Engineer: The target is an EthD family reductase from Pseudomonadota: MIKVSVFYPNQADKKFDLDYYLGQHMPMVEARFGEACREASVEVGILGVAPGTTPAFIVTCHLTFDSVDAFQTAFAPHVAEIMGDIPNYTDIEPVIQIGEVRRGPLVR

The starting binder is a nanobody: QLQLVESGGGLVQAGGSMRLSCAASRNIIGDVVGWHRQAPGKQRELVAKIFEDDIKYADSVKGRFTISRDNTKNTVYLQMNSLKVEDTAVYYCAAVDVESLRLYWGQGTQVTVSS

Co-folded model of the target and the binder:
Amino acid sequence: MIKVSVFYPNQADKKFDLDYYLGQHMPMVEARFGEACREASVEVGILGVAPGTTPAFIVTCHLTFDSVDAFQTAFAPHVAEIMGDIPNYTDIEPVIQIGEVRRGPLVR
Amino acid sequence: QLQLVESGGGLVQAGGSMRLSCAASRNIIGDVVGWHRQAPGKQRELVAKIFEDDIKYADSVKGRFTISRDNTKNTVYLQMNSLKVEDTAVYYCAAVDVESLRLYWGQGTQVTVSS
């Protein structure tokens, strides 16, 4: 199981239209990935951990897939539509990486 | 690396026409290229975008604006007809390289529509 993580760095003078992102972009992404995407989450950065600090990322998104191949297969037909929508909500260059899940969520 | 340079902006009377150009520093056949605008006090908004044969327009410009490209000149155009005062904005060219997943912006060109 793998996770595609999309980070939007907190940068001075950059813009992020959260209403468009949550209302237009993410519903489109979820529709295009369909059942291949097992989980999707979006967090808005509120604080840095150190006292008096701001978050490193203003928005983060995590998408879970069964494998790298499952992600690549689901993403390839939609790269232009998904990536081409980014200028509609931000001028921040996202940082994107793929991680392998080595430990599942702790449920209490 | 991709550089984008907008040109063609300026002052035009309402009802007039203007063509913007976005010159790219390399071939942009594989890129999503679009025009965005920012009016004073407003957020930046999509005007039009093109990828391969796929073209999208904002509702506010449909029927008045036409996006096109010339791949031999690495240039994307925005033909703006029947201009309104509400079209006054800084117009930006943006491109997304679908292979590298990189986002590029031009510096913008001012369009001012006078009544």

How does it sit on the target?

Analyst: All structures and binding effects here are computed, and none has been tested experimentally. Numbering runs sequentially along each chain, with no antibody scheme. The binder's CDR3 lies on a helical patch, where Ala94, Val96, Val98, Leu101 and Leu103 together cover target Val79, Ala80, Met83, Gly84 and Pro87. In an adjoining target loop, Glu93 forms a salt bridge with binder Arg102 and a hydrogen bond with the Leu103 backbone. Val32 in CDR1 and Phe51 in CDR2 meet target Ala80, while framework residues His36, Leu46 and Trp105 gather around target Pro87, Asn88 and Asp91.

Engineer: Up, down or flat: predicted binding after Ile55Thr?

Analyst: Down. This CDR2 position has no lasting contact with the target as either residue. Binder His36 gains a hydrogen bond to target Asn88, so the contacts don't explain the loss. The starting design remains the template, the best design so far.

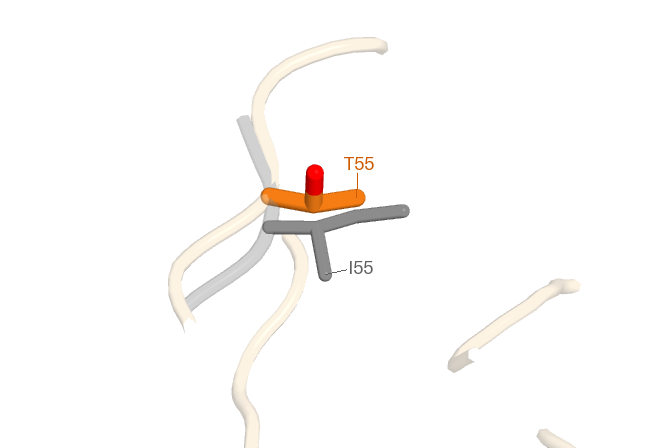
Ile55Thr, with the old side chain gray and the new one orange; target residues, blue in close-ups, are too distant to appear here. Here and below, any dashes link polar atoms that lie close in one sampled model; only those that persist from model to model count as bonds in the text.

Engineer: I'm deciding whether to order the Val98Thr mutant. Is it predicted to bind better or worse than the template?

Analyst: Better, and it becomes the template. Both side chains at this CDR3 position rest against target Val79 and Ala80. Binder Arg102 loses its packing against target Glu93 but keeps the salt bridge. Threonine preserves valine's branched shape while replacing a methyl with a hydroxyl, which may suit a partly exposed spot.

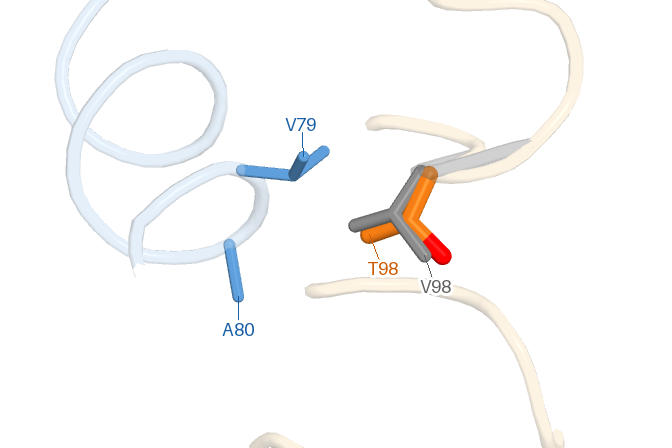
Val98Thr beside target Val79 and Ala80.

Engineer: So if I introduce Arg102Asn, does predicted binding go down?

Analyst: Yes, it drops sharply. This CDR3 arginine pairs with target Glu93, and with asparagine the binder cannot be placed reliably. A short, neutral amide probably has neither the reach nor the charge to replace it.

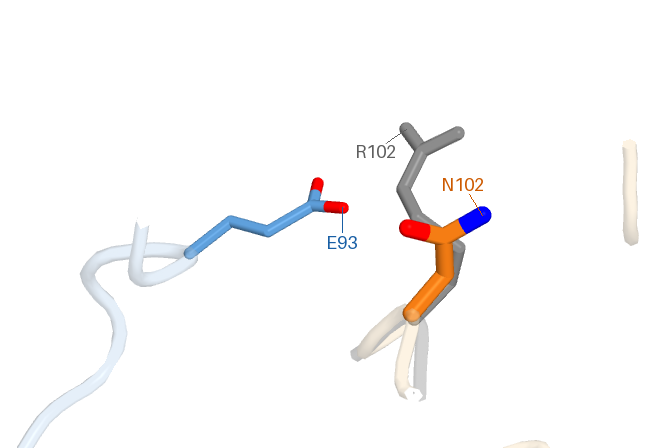
Arg102Asn with target Glu93.

Engineer: Would Leu103Asn be a gain or a loss for modelled binding?

Analyst: A large loss. In the template, this CDR3 leucine lies against target Pro87 and Asp91. Asparagine keeps the backbone hydrogen bond to target Glu93 but gives up that packing, which suggests the nonpolar side chain matters in its own right.

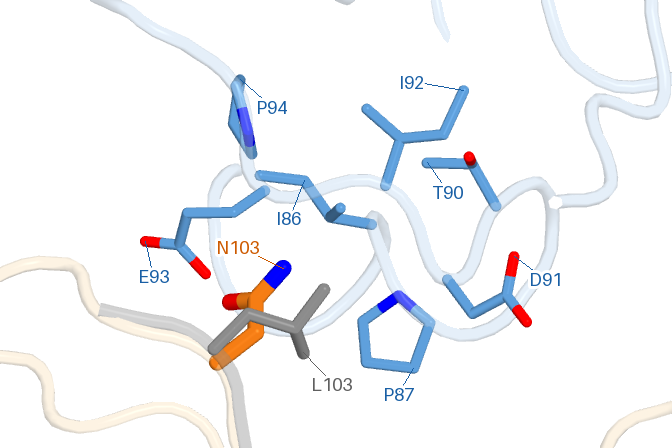
Leu103Asn among target residues including Pro87, Asp91 and Glu93.

Engineer: Tell me if Arg102Lys compromises binding in the predictions.

Analyst: Yes, predicted binding is compromised. The salt bridge to target Glu93 gives way to a glancing contact. Lysine keeps the positive charge, so arginine's longer reach and broad guanidinium group seem to count too.

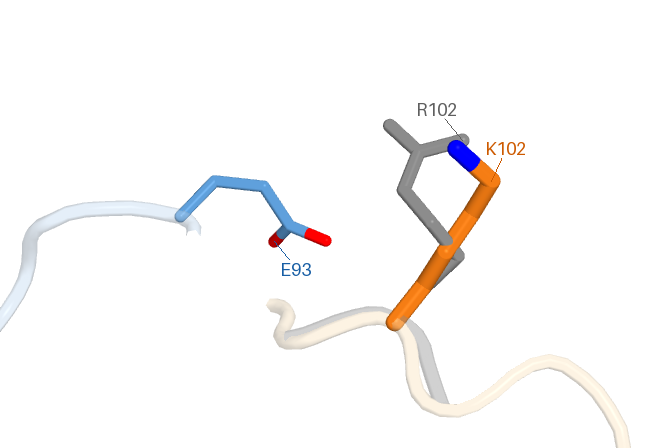
Arg102Lys with target Glu93.

Engineer: Might the Arg102Tyr mutant be expected to bind more poorly?

Analyst: Yes, much poorer binding is expected. The template has its salt bridge to target Glu93, whereas the mutant has no dependable binding arrangement. An uncharged aromatic ring apparently cannot stand in for arginine, despite its size.

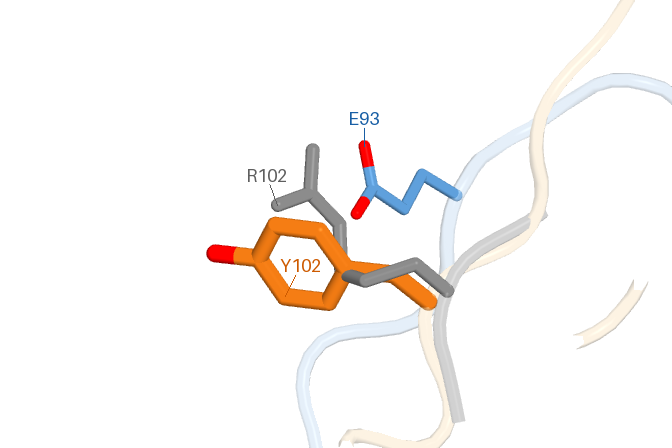
Arg102Tyr with target Glu93.

Engineer: Is predicted binding up, down or flat after Leu101Tyr?

Analyst: Flat. Leucine at this CDR3 position touches target Met83, and tyrosine reaches Phe75 and Val79 as well. The cost of fitting a larger, more polar group may offset the wider hydrophobic contact. The template keeps leucine.

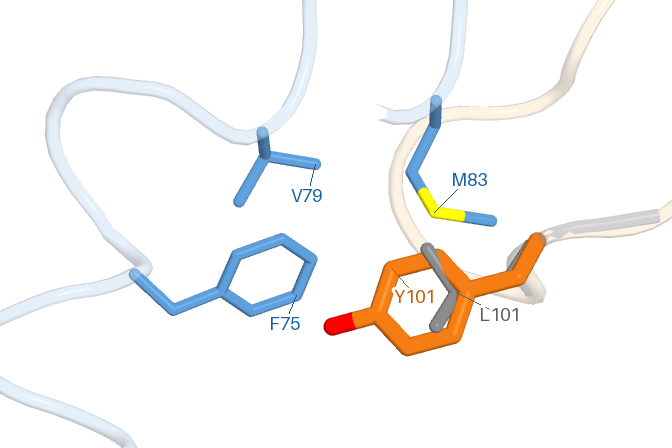
Leu101Tyr beside target Phe75, Val79 and Met83.

Engineer: I'm considering the Phe51Val mutant. Should I expect better or worse binding than the template's?

Analyst: Far worse, by prediction. The CDR2 phenylalanine sits against target Ala80, and with valine the binder's placement becomes uncertain. Alanine offers only a methyl group, so the binder may need a large ring to fill the space beside it.

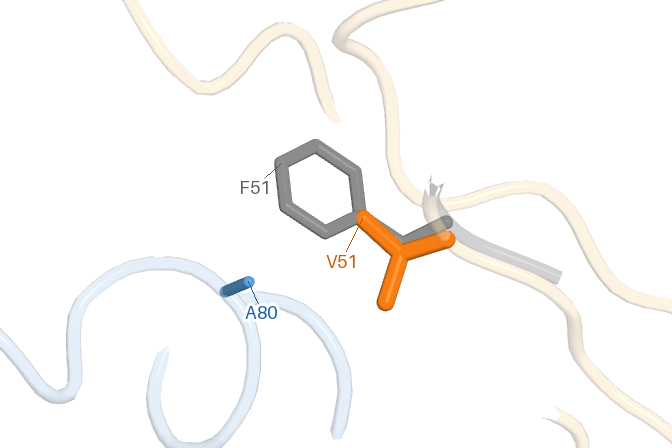
Phe51Val with target Ala80.

Engineer: If I introduce Leu103Tyr, does computed binding go down?

Analyst: Yes, steeply. Tyrosine leaves leucine's contact with target Pro87 and spreads over Ile86 and Asp91 through Pro94, hydrogen bonding to the backbone of Asp91, Ile92 and Glu93. Binder Leu101 and Arg102 gain packing against target Phe75 and Glu93 respectively, while binder His36 loses its packing against Asn88. These contacts don't readily explain so large a drop, though both replacements for Leu103 lose target Pro87.

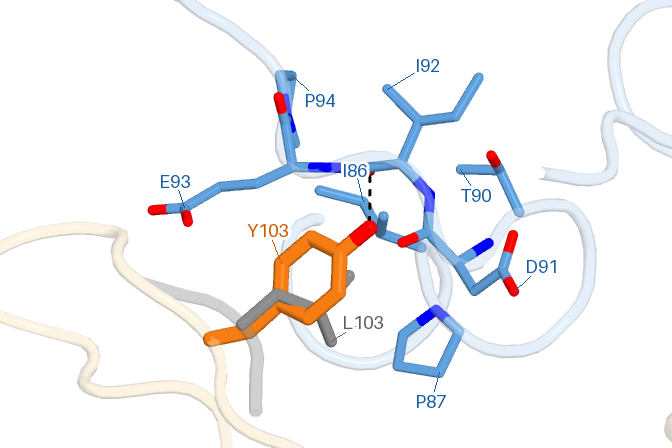
Leu103Tyr among target residues including Ile86, Pro87, Asp91, Ile92, Glu93 and Pro94.

Engineer: Would Leu101Trp be a predicted gain or loss?

Analyst: A loss. Tryptophan meets target Phe75 in place of Met83, and the binder docks differently. Since tyrosine is tolerated here, the larger double ring may exceed the room available in the original arrangement.

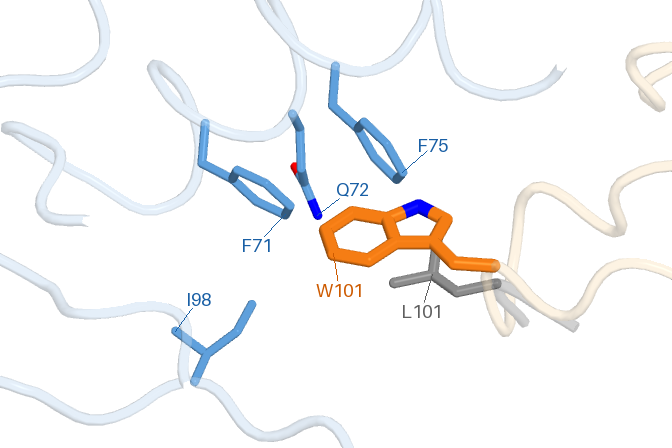
Leu101Trp near target Phe71, Gln72, Phe75 and Ile98, with the old binder laid onto the new pose.

Engineer: Tell me whether Val96Ala is predicted to compromise binding.

Analyst: It isn't; predicted binding strengthens, and the mutation joins Val98Thr in the template. Valine at this CDR3 position touches target Met83, Gly84 and Pro87, while alanine keeps only Met83. Elsewhere, binder Lys49 gains a hydrogen bond to the target's Gly84 backbone, and binder Leu101 and Leu103 reach target Phe75 and Pro94 respectively. The smaller side chain may let the surrounding residues settle closer.

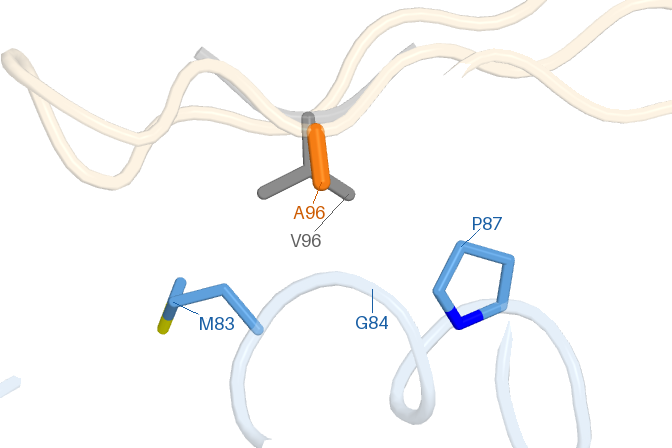
Val96Ala beside target Met83, Gly84 and Pro87.

Engineer: Might Lys49Asn be expected to weaken binding?

Analyst: Yes, far weaker binding is expected. This CDR2 residue trades its hydrogen bond with the target's Gly84 backbone for contact with Ala80, and the binder shifts position. Asparagine is probably too short to bridge the same gap.

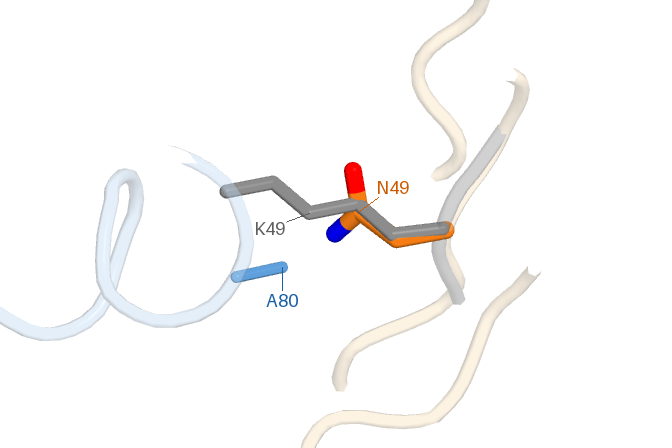
Lys49Asn near target Ala80, with the old binder laid onto the new pose.

Engineer: After Arg102Asp, is modelled binding up, down or flat?

Analyst: Down, by a lot. Arginine's salt bridge to target Glu93 is no longer possible, and no trustworthy complex emerges. In the template's arrangement, aspartate would put a negative charge near that glutamate, likely adding repulsion.

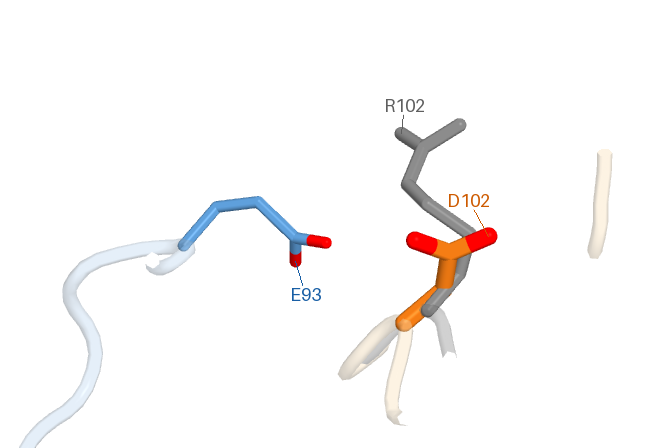
Arg102Asp near target Glu93, with the mutant laid onto the earlier design's pose.

Engineer: Before I order Phe51Leu, is it predicted to bind better or worse than the template?

Analyst: Much worse. Leucine only grazes target Ala80, where phenylalanine fits against it, and binder Lys49 loses its hydrogen bond to target Gly84. Together with the valine mutant, this suggests that hydrophobicity alone is insufficient and the ring's size or flatness matters.

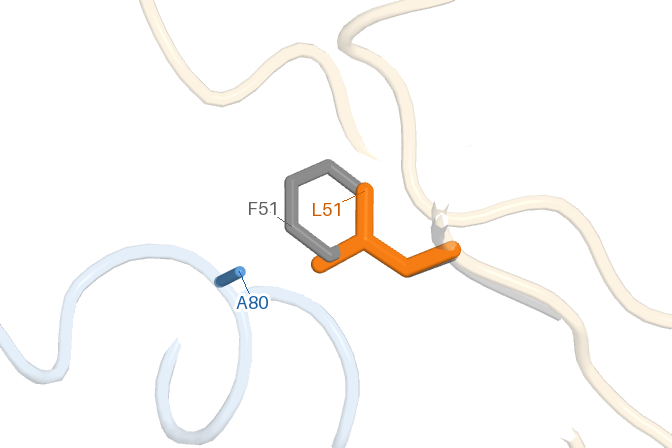
Phe51Leu with target Ala80.

Engineer: So with Leu101Thr, does predicted binding go down?

Analyst: Yes, it falls a long way. The template's leucine now touches target Phe75 and Met83, and threonine leaves the docking unresolved. It is probably too short and polar to cover that hydrophobic patch.

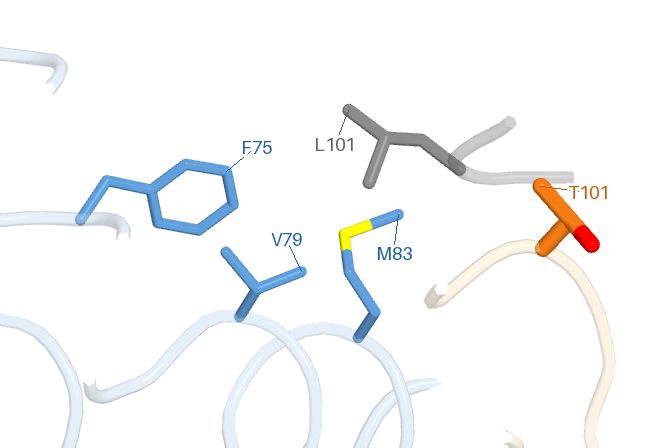
Leu101Thr with target Phe75, Val79 and Met83.

Engineer: Would Thr98Ser be a gain or a loss for computed binding?

Analyst: A heavy loss. Threonine lies against target Val79 and Ala80, while the serine mutant has no convincing fit. Serine keeps the hydroxyl but lacks the methyl branch that valine and threonine share, so that branch likely supports the packing.

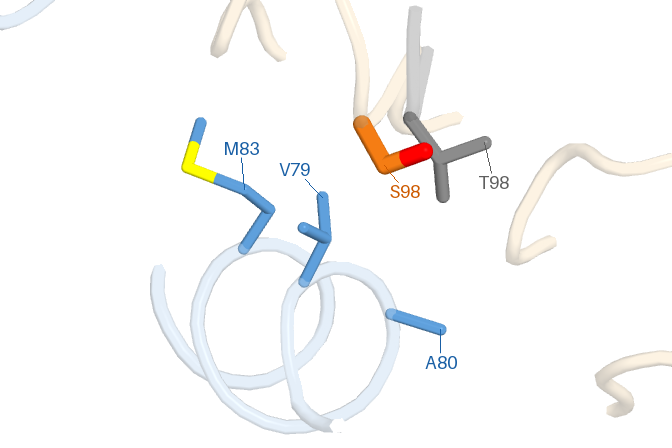
Thr98Ser near target Val79, Ala80 and Met83, with the mutant laid onto the earlier design's pose.

Engineer: Tell me if Lys49Gly compromises modelled binding.

Analyst: Yes, severely. Lysine's hydrogen bond to the target's Gly84 backbone disappears, glycine makes no persistent contact, and the binder sits differently. As with asparagine, the inference is that lysine's long side chain and terminal amine help hold the orientation.

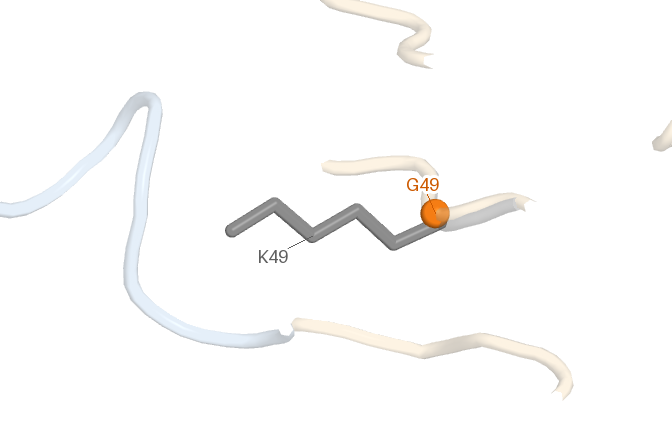
Lys49Gly, with the old binder laid onto the new pose and no target residue close enough to draw.

Engineer: Might the Ala94Val mutant be expected to bind more poorly?

Analyst: No; it is expected to bind better, and it becomes the template. Both residues at this CDR3 position touch target Pro87. Valine's extra methyl groups may cover the nonpolar proline ring more fully.

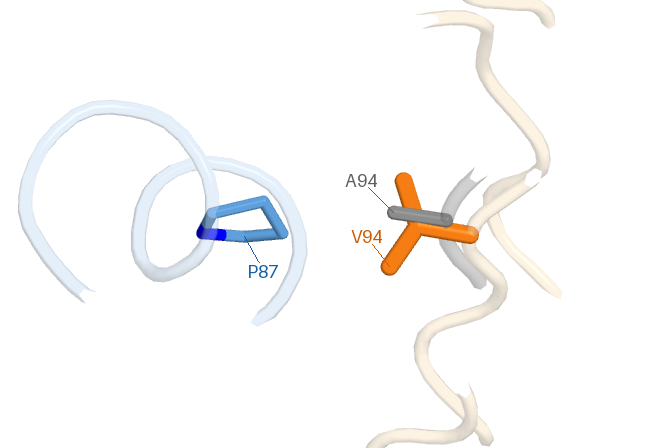
Ala94Val beside target Pro87.

Engineer: Which design comes out best overall?

Analyst: The one carrying Ala94Val, Val96Ala and Val98Thr: QLQLVESGGGLVQAGGSMRLSCAASRNIIGDVVGWHRQAPGKQRELVAKIFEDDIKYADSVKGRFTISRDNTKNTVYLQMNSLKVEDTAVYYCVAADTESLRLYWGQGTQVTVSS

It is predicted to bind far better than the starting design, and its interface is modelled with confidence. Binder His36 hydrogen bonds to target Asn88, and framework Arg44 forms a salt bridge with target Asp91. Binder Arg102 is no longer among the steady contacts.

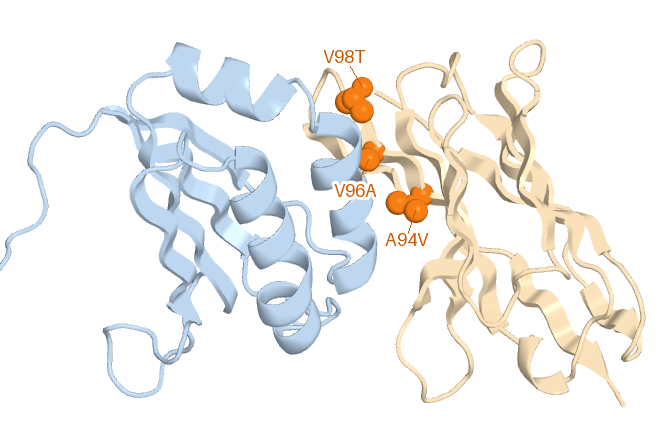
The final complex, with the target pale blue, the binder pale orange and the side chains changed by Ala94Val, Val96Ala and Val98Thr as orange spheres.

Engineer: What does this target want from a binder?

Analyst: The predictions favor closely fitted, mostly nonpolar cover for the target's helical patch from Phe75 to Pro87. In the binder's CDR3, that means valine at 94 and leucine at 103 against Pro87, a small alanine at 96 beside Met83, and a branched threonine at 98 against Val79 and Ala80. Binder position 101 suits leucine against Phe75 and Met83, with tyrosine about as good when tried.

In CDR2, they favor Phe51's ring against target Ala80 and Lys49's long reach to the target's Gly84 backbone. Arginine beats every replacement tried at binder position 102, although its salt bridge to target Glu93 is absent from the final model.

They disfavor shortening binder Lys49, replacing Phe51 with smaller aliphatic residues, removing the branch at 98, putting threonine or tryptophan at 101, and putting asparagine or tyrosine at 103. Threonine at 55 also fares worse, for no clear reason. Across these predictions, fit appears to matter more than how many target residues a side chain touches.